# Mutations in a minibinder against DNA polymerase III subunit chi

Target, the chi subunit from Gammaproteobacteria: MTRIDFYVLPDDTPDAQHLFACRLAQKASKQGHRVYIHTDSEQQSKTVDDLLWSFSPTSFVPHTMDPTKCANHPVYINHTGDPLDIHDVLINLTEKTPDCFARFERFAELVNQNESIKQAGRERFKFYKSRGYRLQTHKI

Starting binder, 64 residues: DLYEEFLDSIESEEDKEFFIESARKKGFKIEGGKVIFDEKNKEKSKKSFKKFVKNFREWLKKIQ

Computed backbone of the complex, before any changes:
Amino acid sequence: MTRIDFYVLPDDTPDAQHLFACRLAQKASKQGHRVYIHTDSEQQSKTVDDLLWSFSPTSFVPHTMDPTKCANHPVYINHTGDPLDIHDVLINLTEKTPDCFARFERFAELVNQNESIKQAGRERFKFYKSRGYRLQTHKI
Amino acid sequence: DLYEEFLDSIESEEDKEFFIESARKKGFKIEGGKVIFDEKNKEKSKKSFKKFVKNFREWLKKIQ
Repeated sequence: MTRIDFYVLPDDTPDAQHLFACRLAQKASKQGHRVYIHTDSEQQSKTVDDLLWSFSPTSFVPHTMDPTKCANHPVYINHTGDPLDIHDVLINLTEKTPDCFARFERFAELVNQNESIKQAGRERFKFYKSRGYRLQTHKI
Repeated sequence: DLYEEFLDSIESEEDKEFFIESARKKGFKIEGGKVIFDEKNKEKSKKSFKKFVKNFREWLKKIQ
């Protein structure tokens, strides 16, 4: 049931990956979807939290890292892996399969040209394919 | 002054604090209860701030 989209970025930097996640979150939130951005650490969450305000002069993407305020903000950012009651869109900024991924209608995987990230992404792609999930790949 | 008028229109202190925090993270400089615009790009910065306030007002309406 979960639709999985792999986005293959042309660069190999965390900054470009974070920027793309912000653009996806903006697009999804404008379509009326609630978004969970899954991060590896509190520090990565803070980086994305700040970037969601600043990534474009014209962007407006209400978001929070506070689980008690999630209902009023279309984008939630956390590293614990608990998506609360969000089930529309998951964006994975980690190198691991999030335990919660099957609860979501749409799941965005981000990979780039960094060899470690590419290899981890290939392993996750094989896993989803072996489980029969609907997969699409987008070359950015 | 758009900043002062909008800030005064927000009833919740929590929402006022969030507005100020969000504006700073967006890149607006707020000092002495006023928005300070970059002299190099003053008109563009004012336009950007006006749009930010509009979006924030619309968002507050949606969550009430």

The site on chi combines a helix bearing D49, D50 and W53, a loop running through S56 to H63, and the nearby K69, N72 and H73. Binder helix 2 lies against chi W53, and helix 3 covers chi F60. Below, target residues are marked "chi" and all others belong to the binder.

Nothing here is measured: all structures and outcomes are computed predictions. Each mutant is built on and compared with the reference, the best design up to that point.

## F18Y

The F18Y mutant's predicted grip on chi is far tighter than the starting design's. Either ring, projecting from helix 2, rests against chi W53 and H73, but tyrosine adds a hydrogen bond to the backbone of chi H63. The hydroxyl probably anchors a ring that already fits well. This mutant becomes the reference.

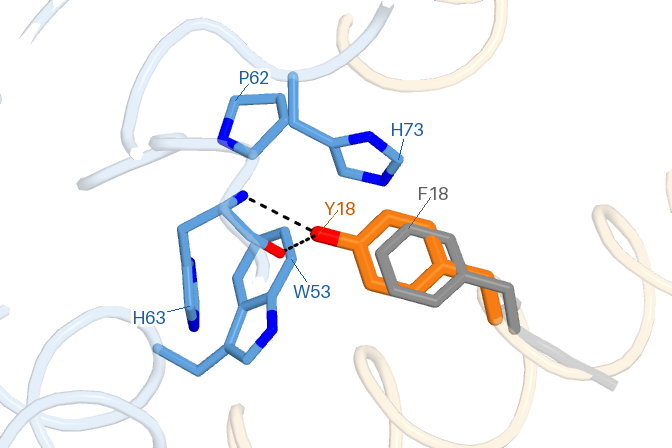
F18Y beside chi W53, P62, H63 and H73, with the old side chain in gray, the new in orange and target residues in blue. Here and below, any dashes link polar atoms that lie close in one sampled model; the text follows the consensus of the predictions, so the two can differ.

## V53I

If you make V53I, predicted binding stays about the same. Neither side chain at this helix 3 position keeps up a contact with chi, so the extra carbon seems to add nothing to the interface. V53 stays.

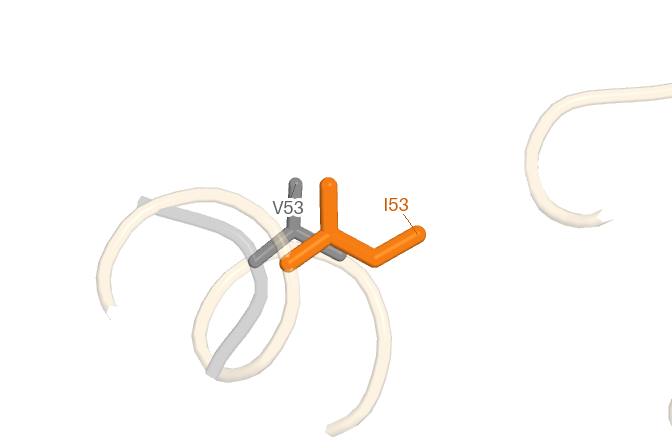
V53I, with no chi residue near enough to draw.

## K26V

K26V appears, in the model, to be highly unfavorable to binding. From helix 2, lysine hydrogen-bonds to the backbone of chi S56, P57 and S59 and to the chi S59 side chain. Valine, short and nonpolar, retains only the packing against chi W53.

The bond from Y18 to chi H63 and the salt bridge from E14 to chi K69 also disappear, and new contacts with chi T58 and F60 apparently cannot compensate. The reference keeps K26.

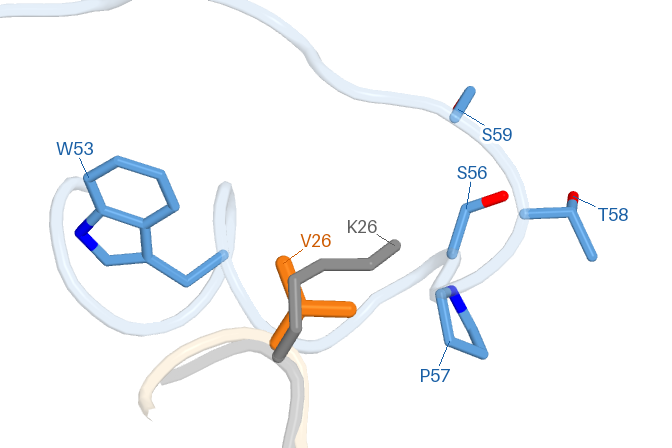
K26V with chi W53, S56, P57, T58 and S59.

## K25V/S48W

If the binder undergoes K25V/S48W, its complex is expected to form far less readily. In the reference, K25 on helix 2 forms salt bridges with chi D49 and D50 and leans on chi W53, while S48 on helix 3 just grazes chi P57.

The mutant cannot be placed reliably on chi, so its contacts are unknown. Lost charge pairing, crowding by tryptophan or both could be responsible. Neither mutation is kept.

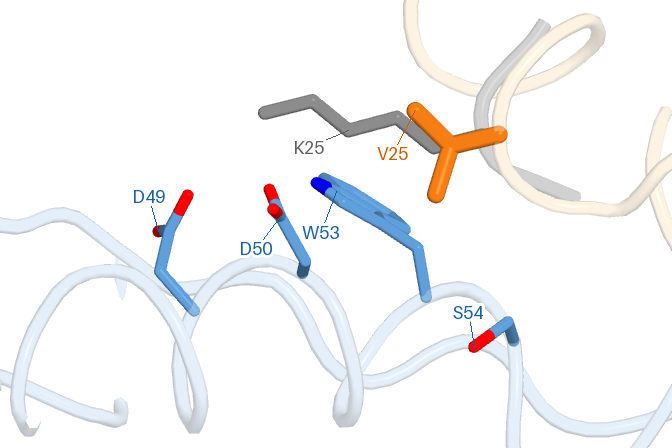
K25V with chi D49, D50, W53 and S54.

## S22G

Assuming the binder acquires S22G, the complex is predicted to be more stable. Serine on helix 2 sits against chi W53, whereas glycine hardly reaches it, and K26 loses its bond to the chi S59 side chain. These losses do not explain the gain, though a smaller residue may leave the tryptophan ring more room. S22G joins F18Y in the reference.

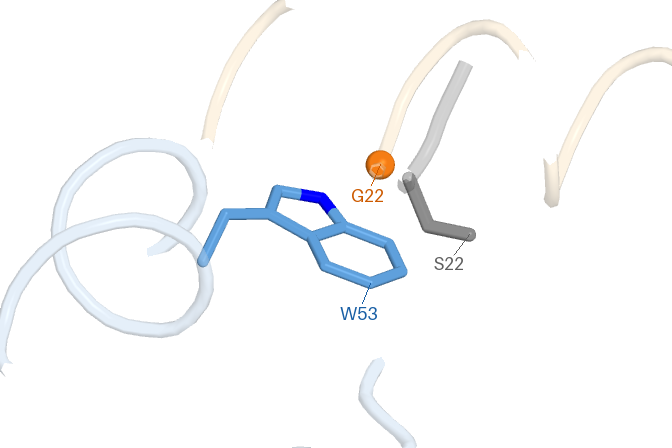
S22G next to chi W53.

## Y18H

The Y18H mutant's modelled grip is looser than the reference's. Histidine still meets chi W53 but loses both the packing on chi H73 and the bond to the chi H63 backbone. Together with the phenylalanine comparison, this suggests that the position needs a polar group with tyrosine's reach. Y18 stays.

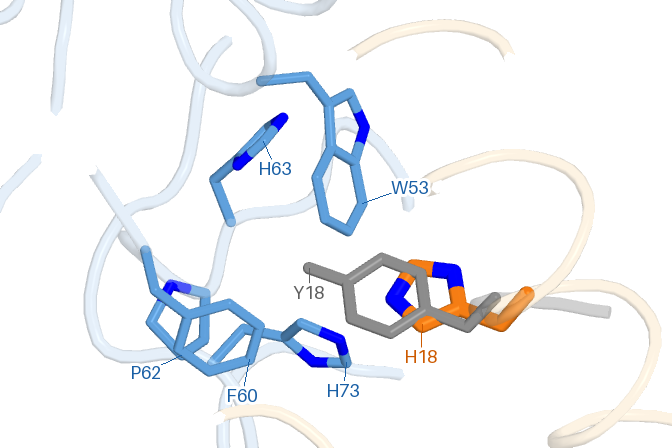
Y18H among chi W53, F60, P62, H63 and H73.

## F56Y/W59L

If you make F56Y/W59L, computed binding drops sharply. Both original helix 3 residues rest on chi F60. W59 also spans chi P62, N72 and H73 and hydrogen-bonds to the chi N72 backbone.

No dependable arrangement emerges for the mutant complex. Leucine lacks tryptophan's broad face and ring NH, but the added hydroxyl at 56 could also contribute. Both mutations are dropped.

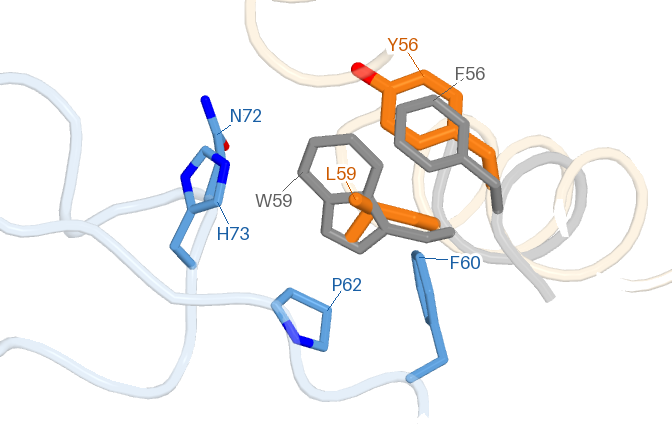
F56Y/W59L with chi F60, P62, N72 and H73.

## K26Q/F56V

Placed in the reference, K26Q/F56V is predicted to be unfavorable to binding. Glutamine preserves the backbone bonds to chi W53 and S59 but not those to chi S56 and P57. Valine still touches chi F60, although F52 no longer does. Either a poorer hold on the loop or thinner packing around chi F60 could explain the decline. Neither mutation carries forward.

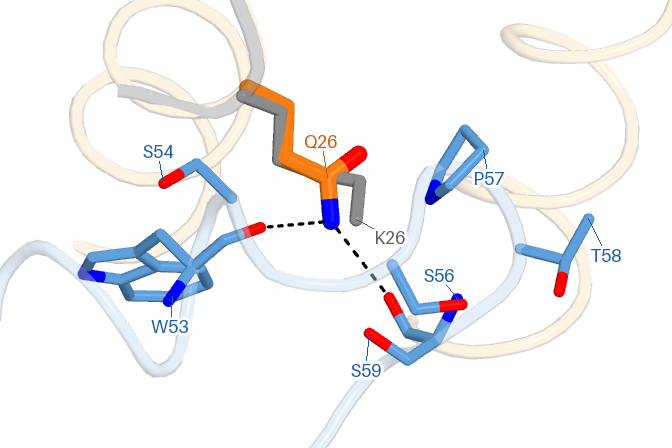
K26Q with chi W53, S54 and S56 through S59.

## F52Y

With F52Y, the complex is expected to form about as readily as before. Both rings bridge from helix 3 to chi W53 and F60, and the hydroxyl finds no bonding partner on chi. The chi P57 backbone trades a hydrogen bond from K26 for one from S48. The reference retains F52.

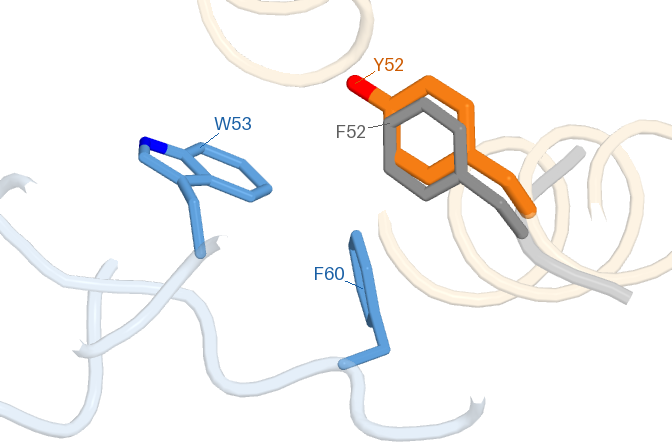
F52Y beside chi W53 and F60.

## F52I

Assuming the binder acquires F52I, the modelled complex is less stable. Isoleucine contacts chi T58 in place of chi W53 and F60. Since phenylalanine and tyrosine perform alike, an aromatic ring that reaches both of those residues is probably what matters. F52I is discarded.

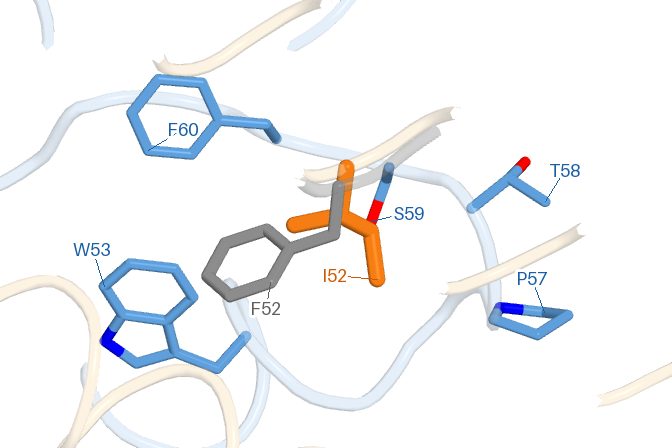
F52I with chi W53 and P57 through F60.

## A23V/N55K

The A23V/N55K mutant's predicted hold on chi is tighter. Position 23 on helix 2 makes no lasting contact with chi before or after. On helix 3, lysine keeps asparagine's packing against chi F60 and adds a hydrogen bond to the chi T58 backbone.

Lysine's longer reach is a plausible cause, but valine could help within the binder, and neither is tested alone. Both enter the reference.

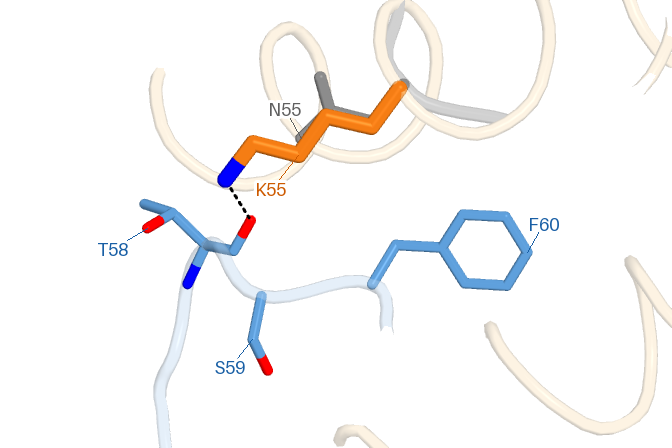
N55K beside chi T58, S59 and F60.

## K26W/I63Q

If you make K26W/I63Q, predicted binding goes down steeply. Tryptophan keeps a bond to the chi W53 backbone and settles against chi P57, but loses lysine's bonds to the chi S56 and S59 backbone. Near the end of helix 3, glutamine preserves the packing on chi N72 and adds a hydrogen bond to it.

The K26V result casts suspicion on the loss of lysine, though this pair does not separate the effects. Neither mutation is kept.

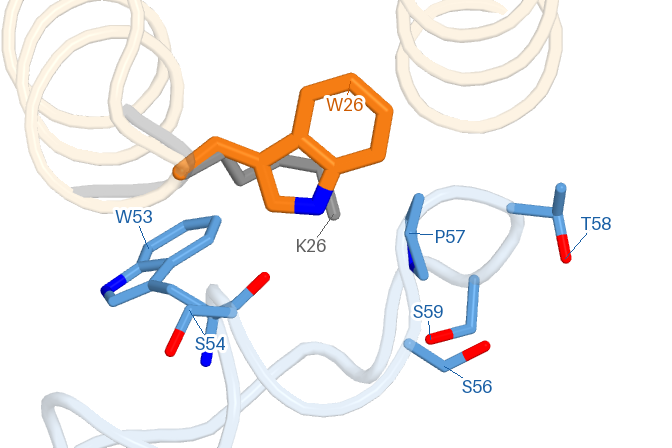
K26W with chi W53, S54 and S56 through S59.

## G22S/F56W

G22S/F56W seems from the prediction to be unfavorable to binding. Serine returns to chi W53 while K26 loses its packing there, and tryptophan rests on chi F60 as phenylalanine does. Undoing the helpful S22G may account for the decline, leaving the effect of F56W uncertain. The reference is unchanged.

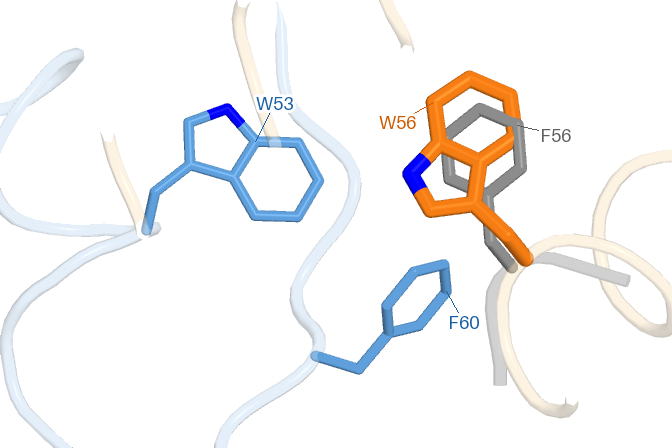
F56W near chi W53 and F60.

## I63S

If the binder undergoes I63S, the complex is computed to form about as readily. Isoleucine lies against chi N72, while serine only brushes it, suggesting that this peripheral contact contributes little. I63 stays.

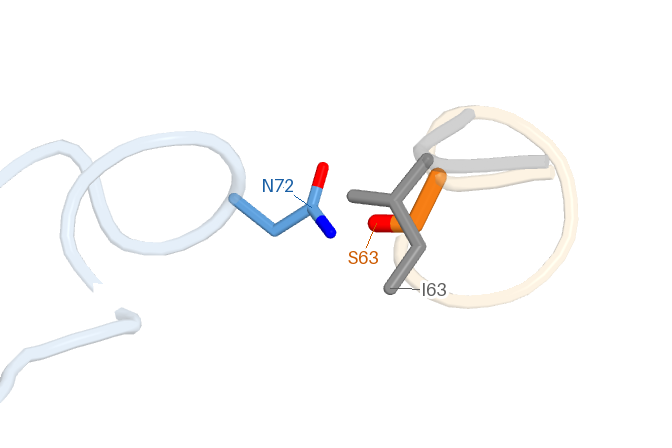
I63S next to chi N72.

## F52Q/W59V

Assuming the binder acquires F52Q/W59V, the complex is predicted to be far less stable. The pair removes the ring linking chi W53 and F60 along with the ring spanning chi F60, P62, N72 and H73. The mutant's position on chi is too uncertain to assign contacts. Lost aromatic packing is a likely cause, with each mutation's share unknown. Both are dropped.

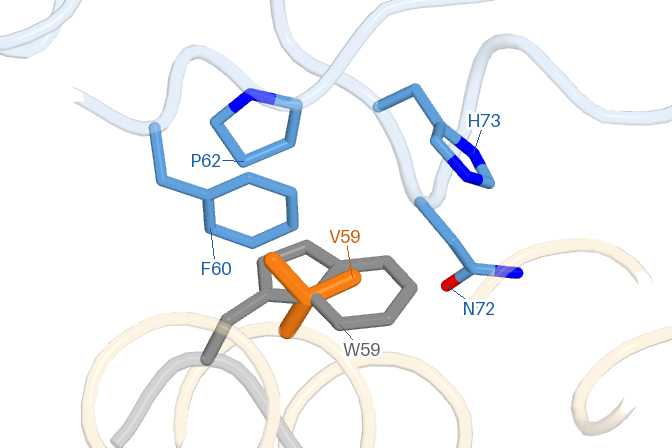
W59V with chi F60, P62, N72 and H73.

## W59M

The W59M mutant's computed grip is looser than the reference's. Methionine still reaches chi F60 and P62 but gives up chi N72 and H73, including the backbone hydrogen bond to chi N72. A flexible hydrophobic chain appears to do only part of tryptophan's job. W59 stays.

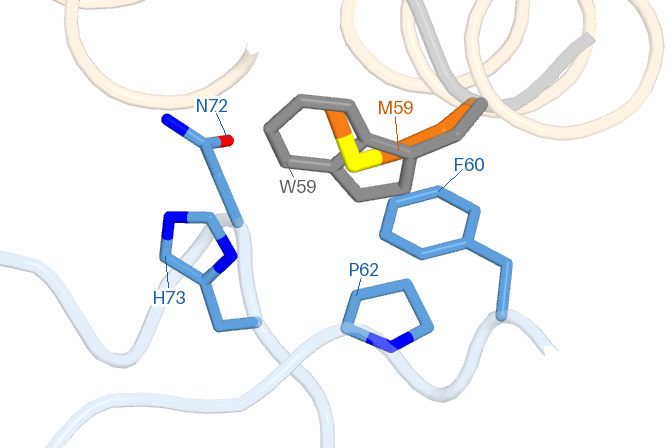
W59M with chi F60, P62, N72 and H73.

## F18Y/S22G/A23V/N55K combined

The best design overall carries these four mutations and is predicted to bind far better than the starting binder, with a confidently modelled interface.

Its sequence: DLYEEFLDSIESEEDKEYFIEGVRKKGFKIEGGKVIFDEKNKEKSKKSFKKFVKKFREWLKKIQ

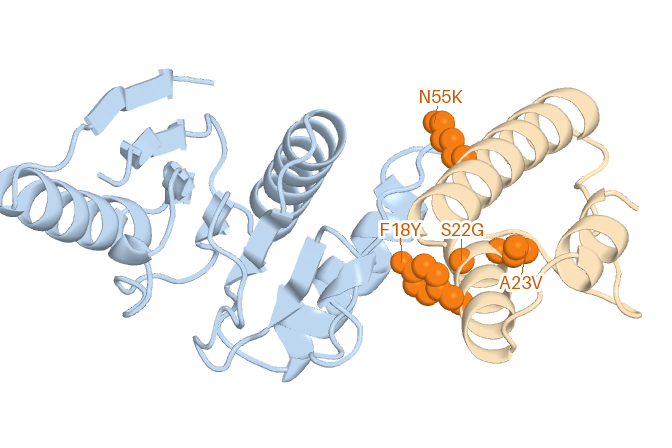
The whole complex, with chi in pale blue, the binder in pale orange and the side chains changed by F18Y/S22G/A23V/N55K as orange spheres.

## What chi wants from a binder

The predictions favor aromatic packing around chi W53 and F60, supported by hydrogen bonds to chi's backbone. Tyrosine at 18 and tryptophan at 59 each provide both. Position 52 does best with phenylalanine or tyrosine. F56 adds cover over chi F60, although its replacements are seen only in pairs.

On helix 2, the favored residues are lysine at 26 to reach the chi loop backbone and glycine at 22 beside chi W53. Lysine at 25 complements chi D49 and D50, and lysine at 55 is favored together with valine at 23, but the evidence for these comes from double mutants. Binder positions 53 and 63 tolerate the single mutations tried.

The changes to avoid, by these predictions, are replacing K26 with an uncharged residue, shortening Y18, and trading the rings at 52 or 59 for nonaromatic side chains.